The binder, an antibody Fv, covers a largely helical surface near the N-terminus of a DUF4440 domain-containing protein from Betaproteobacteria, together with nearby loops and the edge of a strand. Structures and outcomes here are all computed predictions, and none has been measured in a laboratory.

Target sequence: MDPTLTQQLSQQEALLHRPEIRNQPGRVSQLLHPAFEETGRSGQRYTREQVLEALRNESDAAEIVADGYAATELAPGVALLTYRSTQRDAQGLRSKHTLRSSIWLLTDGHWQLRYHQGTPAQDIW

Starting Fv: VH: EVQLQQSGAELVKPGASVKISCKASGYSLYFSDINWVKQSRGKSLEWIGYIALFNGYTNYNQRFKGKATLTVDKSSSTAYIQLNSLTSEDSAVYYCARMDLTYGAGMDYWGQGTSVTVSS VL: DIVMTQTTSSLSASLGDRVTISCRASQDVRSFLNWYQQKPDGTVKLLLYYAKKLQSGVPSRFSGSGSGTDYSLTISNLEPEDIATYYCQQSKGESYTFGGGTKLEIK

Numbering is sequential along each chain rather than by an antibody scheme. Binder residues are marked heavy or light, and unmarked residues belong to the target. Each mutant is made from, and compared with, the best design so far, called the parent.

Heavy Y50→W replaces a CDR-H2 tyrosine that hydrogen-bonds to Q24 and R27 and lies against R27. The substitution is expected to hurt badly. Tryptophan still rests on R27 but makes neither hydrogen bond, suggesting that the site needs the hydroxyl or cannot comfortably hold a larger ring.

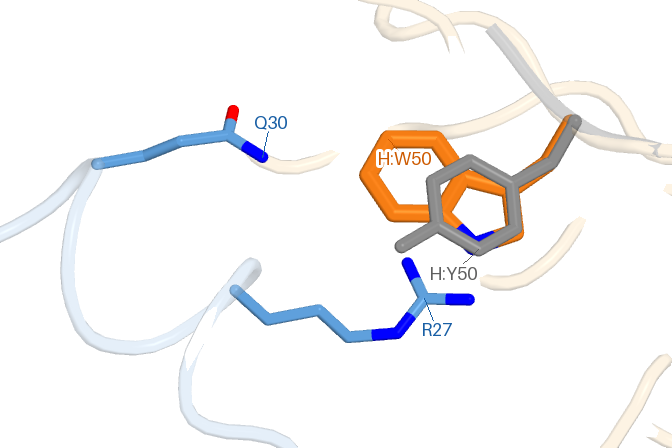
Heavy Y50→W near R27 and Q30, with the old binder laid onto the new pose; the old side chain is gray, the new one orange and target residues blue. The close-ups each come from a single predicted structure, whose polar contacts are dashed; a bond that most other predictions lack is treated as absent in the text.

Heavy Y103→K alters a CDR-H3 residue that only grazes R18. This is expected to help, and the mutant becomes the parent. The lysine backbone hydrogen-bonds to R18, while heavy G104 loses its equivalent bond and light R30 and light F32 give up contacts with E58 and N23. These shifts do not clearly explain the gain.

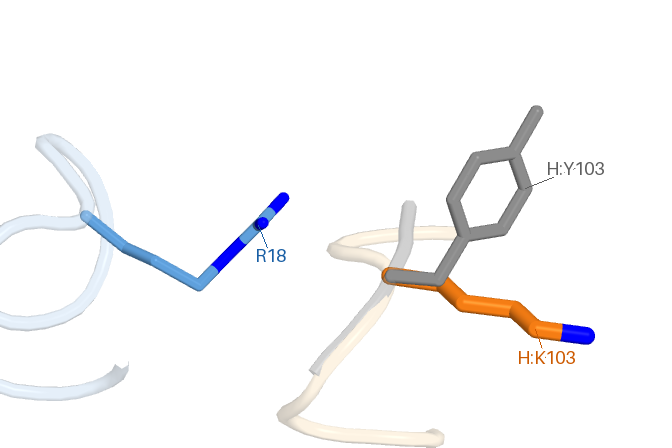
Heavy Y103→K beside R18.

Heavy Y57→R + light F32→S removes aromatic rings that cover G26, R27 and Q30, and P19 and E20, respectively. Together they are expected to hurt. The arginine retains only Q30, and the serine trades the ring's packing for a hydrogen bond to N23. Lost aromatic coverage is a plausible cause, though the shares cannot be separated.

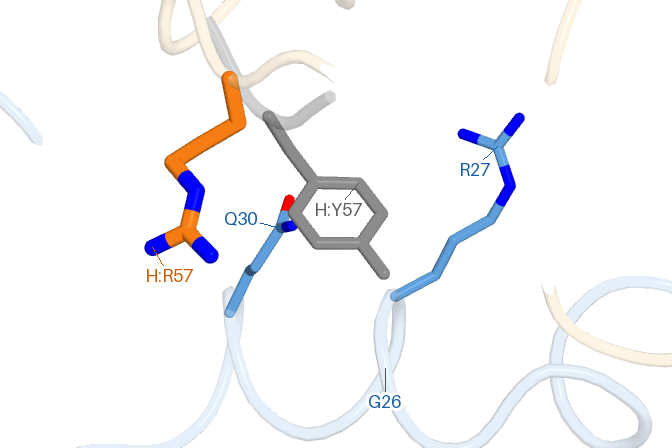
Heavy Y57→R with G26, R27 and Q30.

In heavy F54→D + light G93→Q, the phenylalanine sits against Q12 and L31, and the glycine lies just within reach of Q24. The pair is expected to hurt severely. No reliable bound arrangement emerges, so new contacts cannot be assigned. A charge facing leucine could be costly, as could a side chain where CDR-L3 had none.

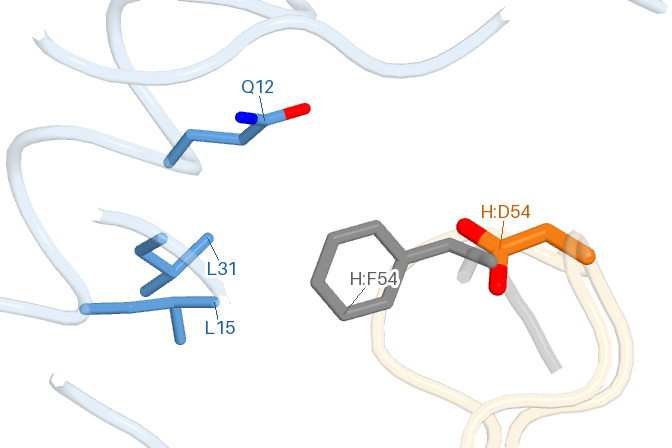
Heavy F54→D laid onto the parent's pose, with Q12, L15 and L31.

Light K92→D + light E94→L changes a lysine that brushes N23 and a glutamate that lies on Q24 and P25 and hydrogen-bonds to the G26 backbone. Here the changes are expected to hurt greatly, and the complex cannot be modelled with confidence. Leucine cannot accept a side-chain hydrogen bond from G26, but the neighbouring charge reversal may also matter.

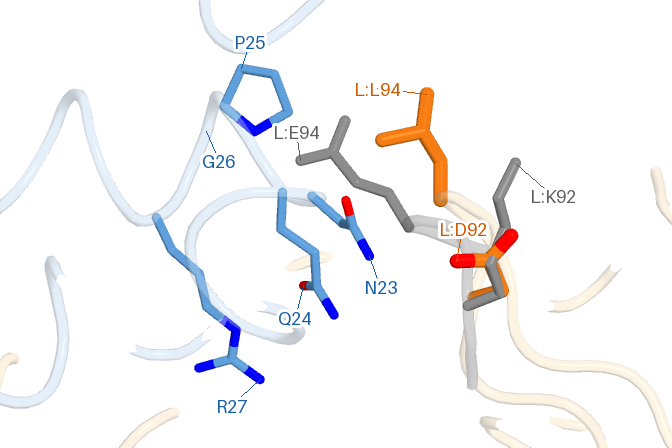
Light K92→D + light E94→L laid onto the parent's pose, with N23 through R27.

Heavy T102→L acts on a residue that holds R18 through its backbone. It is expected to make little difference, and the parent stays. Leucine preserves that bond and adds packing against Q11 and L15, so extra contact here brings no evident benefit.

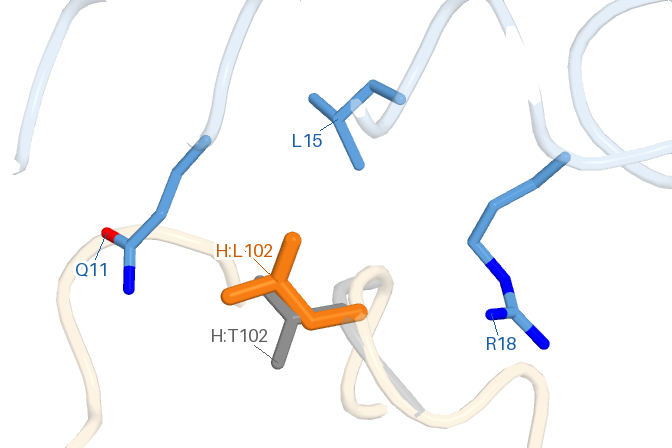
Heavy T102→L with Q11, L15 and R18.

Heavy F31→R exchanges the CDR-H1 ring that spans Q8, Q11, Q12 and L15. Arginine is expected to hurt considerably. It finds no stable partner, and heavy Y30 loses its hydrogen bond to Q8. A flexible, charged side chain is probably a poor substitute for a flat ring on this uncharged helix face.

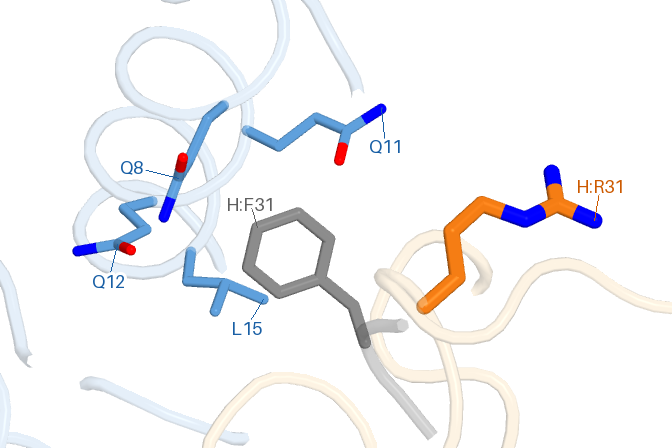
Heavy F31→R with Q8, Q11, Q12 and L15.

Light S91→H + light E94→D pairs a serine that scarcely reaches Q24 with the glutamate contacting Q24, P25 and G26. The combination is expected to help, and both substitutions enter the parent. The histidine backbone hydrogen-bonds to Q24, while aspartate keeps the Q24 packing and the G26 bond. CDR-L3 may sit more snugly with a shorter acid, but neither change is tested alone.

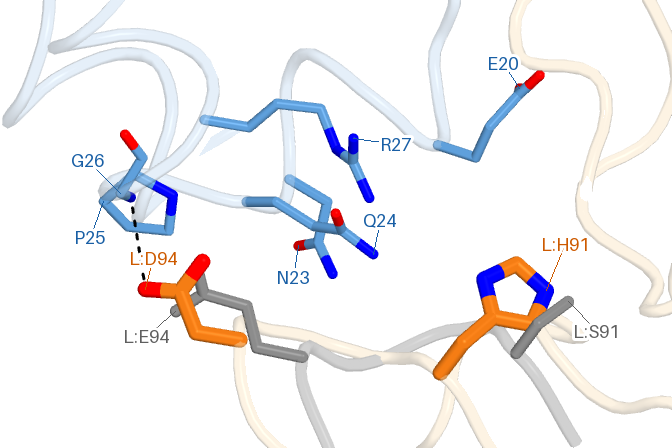
Light S91→H + light E94→D with E20 and N23 through R27.

Heavy D33→S + heavy T102→L involves the aspartate that forms a salt bridge with R27 and the threonine whose backbone holds R18. This mutant is expected to hurt substantially. Serine offers R27 only a neutral hydrogen bond, heavy Y50 loses its bond to R27, and leucine again reaches Q11 and L15. Since heavy T102→L alone was neutral in an earlier parent, the missing salt bridge is the likelier cause.

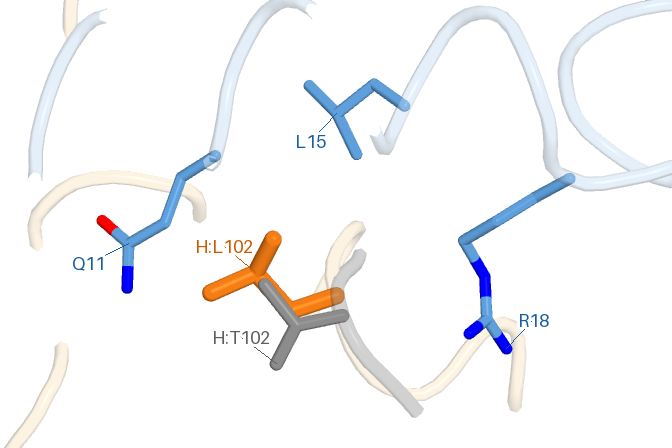
Heavy T102→L with Q11, L15 and R18, in the mutant also carrying heavy D33→S.

Heavy L101→V + light G93→S changes a leucine that touches L15 and R27 and bonds to R18 through its backbone, along with a glycine whose backbone bonds to Q24. The two are expected to hurt heavily. Valine keeps only L15; serine preserves the Q24 bond, but light Y96 loses its own. Valine may be too short, or CDR-L3 may depend on glycine's flexibility.

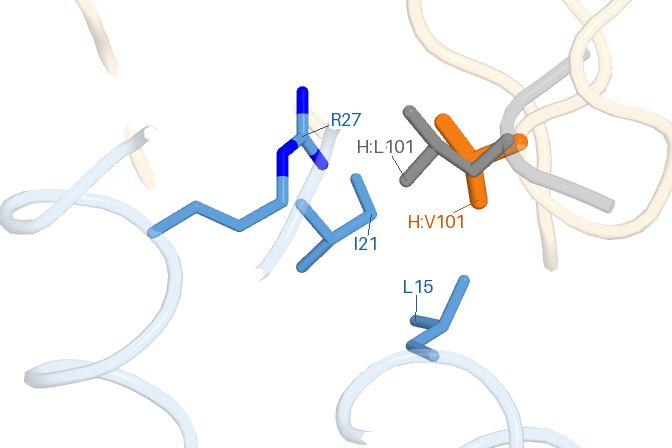
Heavy L101→V with L15, I21 and R27.

In heavy G104→Y + heavy A105→D, the glycine makes marginal contact with R18 and the alanine rests on E20. No appreciable change is expected, and neither substitution is kept. Tyrosine packs against E20 and I21 and hydrogen-bonds to Q24, whereas aspartate has no lasting contact and heavy L101 loses its R18 bond. Gains and losses may cancel.

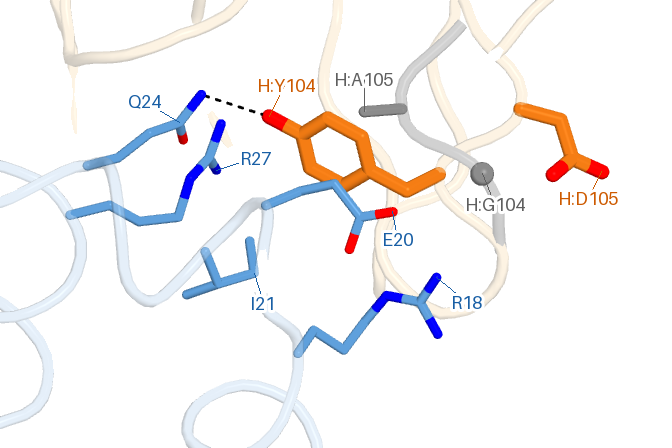
Heavy G104→Y + heavy A105→D with R18, E20, I21 and Q24.

Heavy K103→D + light D94→Y replaces the lysine whose backbone bonds to R18 and the aspartate that engages Q24 and G26. The exchange is expected to hurt sharply. The new aspartate only skims R18 despite their opposite charges, and tyrosine hardly meets Q24 and loses the G26 bond. Either lost hydrogen bond could contribute.

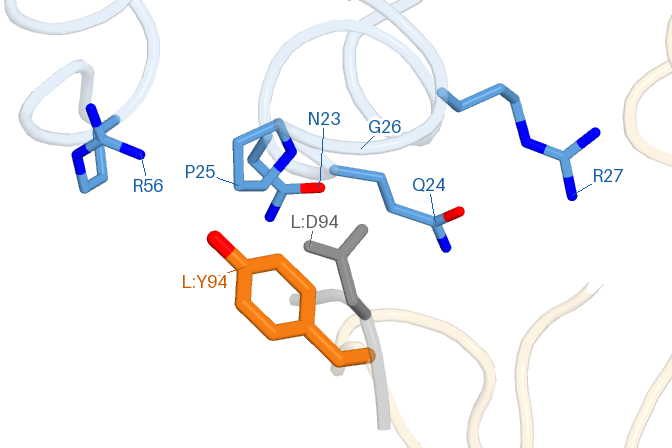
Light D94→Y with N23 through R27 and R56.

Heavy F31→I + heavy N55→L alters the ring lying across Q8, Q11, Q12 and L15 and an asparagine that packs against and backbone-bonds to H110. These substitutions are expected to hurt. Isoleucine reaches only Q11, and leucine leaves H110 for L31. Hydrophobicity alone seems insufficient on the helix, although losing H110 may account for some of the decline.

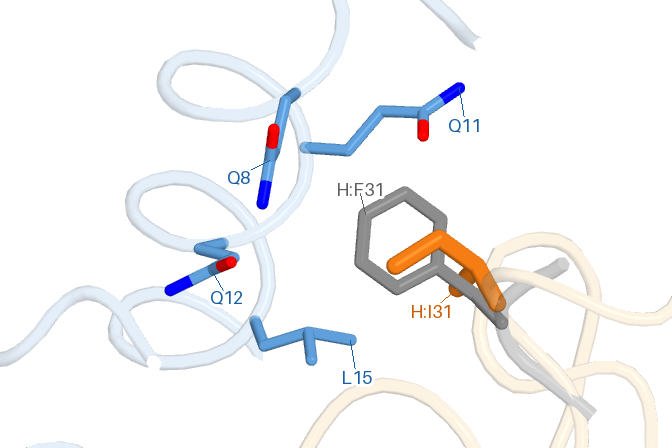
Heavy F31→I with Q8, Q11, Q12 and L15.

Light Y96→D removes a tyrosine that hydrogen-bonds to Q24 and R27 and leans on Q24. Aspartate is expected to hurt. It holds no persistent contact, presumably because it is too short to reach R27, however suitable its charge.

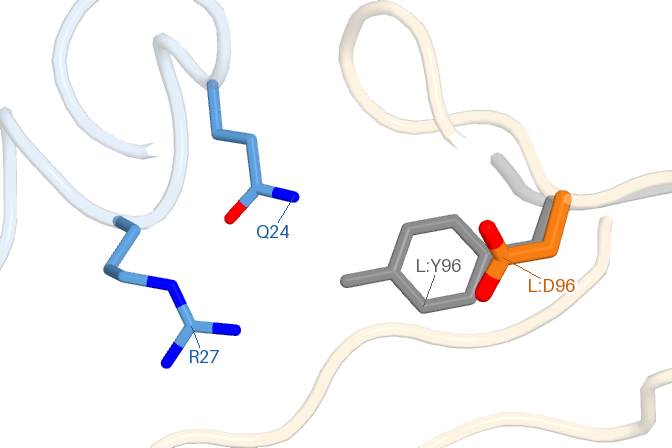
Light Y96→D with Q24 and R27.

Light G93→L + light D94→M changes the adjacent residues that hydrogen-bond to Q24 and the G26 backbone. This pair is expected to hurt a great deal, and no dependable pose is obtained. Bulky nonpolar side chains probably suit this polar turn poorly, in keeping with the other CDR-L3 mutants that lose the glycine or the acid.

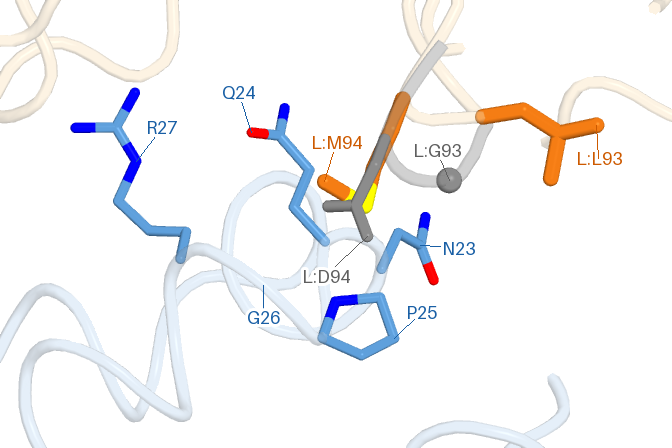
Light G93→L + light D94→M laid onto the parent's pose, with N23 through R27.

Heavy Y30→F + heavy G56→D involves a tyrosine that packs against P3 and Q8 and hydrogen-bonds to Q8, and a glycine with no regular target contact. The changes are expected to help, and both are retained. Phenylalanine keeps the packing without the hydrogen bond, while aspartate packs against and hydrogen-bonds to H110. That added contact is an attractive explanation, but no mutant isolates it.

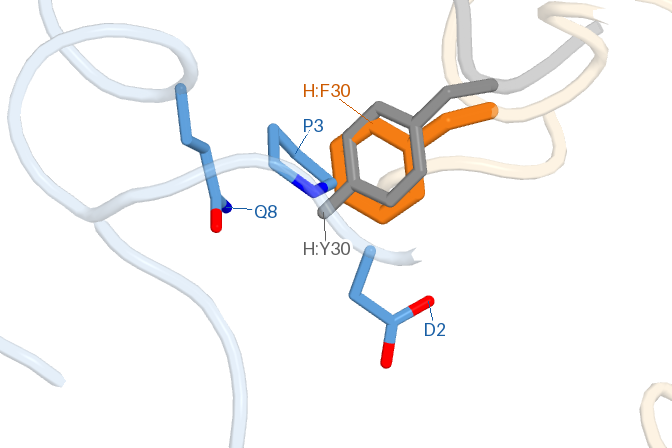
Heavy Y30→F with D2, P3 and Q8.

The best design overall carries heavy Y30→F + heavy G56→D + heavy Y103→K + light S91→H + light E94→D. It is predicted to be far better than the start, and its interface is modelled with confidence.

Final Fv: VH: EVQLQQSGAELVKPGASVKISCKASGYSLFFSDINWVKQSRGKSLEWIGYIALFNDYTNYNQRFKGKATLTVDKSSSTAYIQLNSLTSEDSAVYYCARMDLTKGAGMDYWGQGTSVTVSS VL: DIVMTQTTSSLSASLGDRVTISCRASQDVRSFLNWYQQKPDGTVKLLLYYAKKLQSGVPSRFSGSGSGTDYSLTISNLEPEDIATYYCQQHKGDSYTFGGGTKLEIK

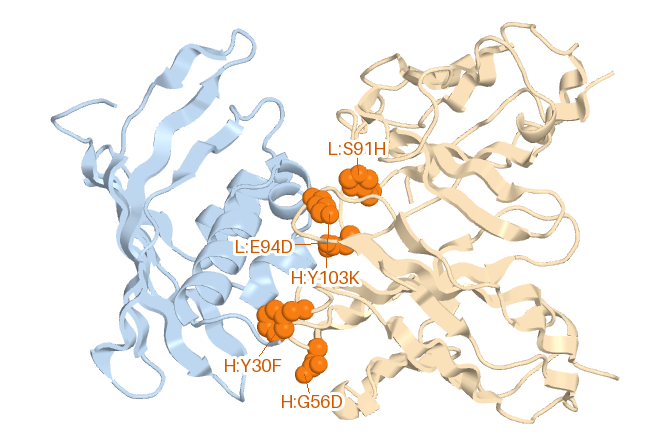
The final complex, with the target pale blue, the binder pale orange and side chains that differ from the start as orange spheres.

The predictions favor aromatic cover on the helix from Q8 to L15 and around L31, supplied chiefly by heavy F31 and heavy F54. At R27 they favor the salt bridge from heavy D33, flanked by hydrogen-bonding tyrosines at heavy 50 and light 96. R18 is held by the CDR-H3 backbone at heavy 101 to 103, where the best design has leucine, threonine and lysine.

Largely on the evidence of paired substitutions, the predictions also favor glycine at light 93 and an acid at light 94 against the N23 to G26 turn, polar residues at heavy 55 and 56 beside H110, and rings at heavy 57 and light 32. They argue against replacing interface aromatics with charged or smaller residues, enlarging heavy Y50, neutralizing heavy D33 or putting bulk at light 93 and 94. Extra packing from heavy 102 or 104 brings no predicted gain in the mutants examined.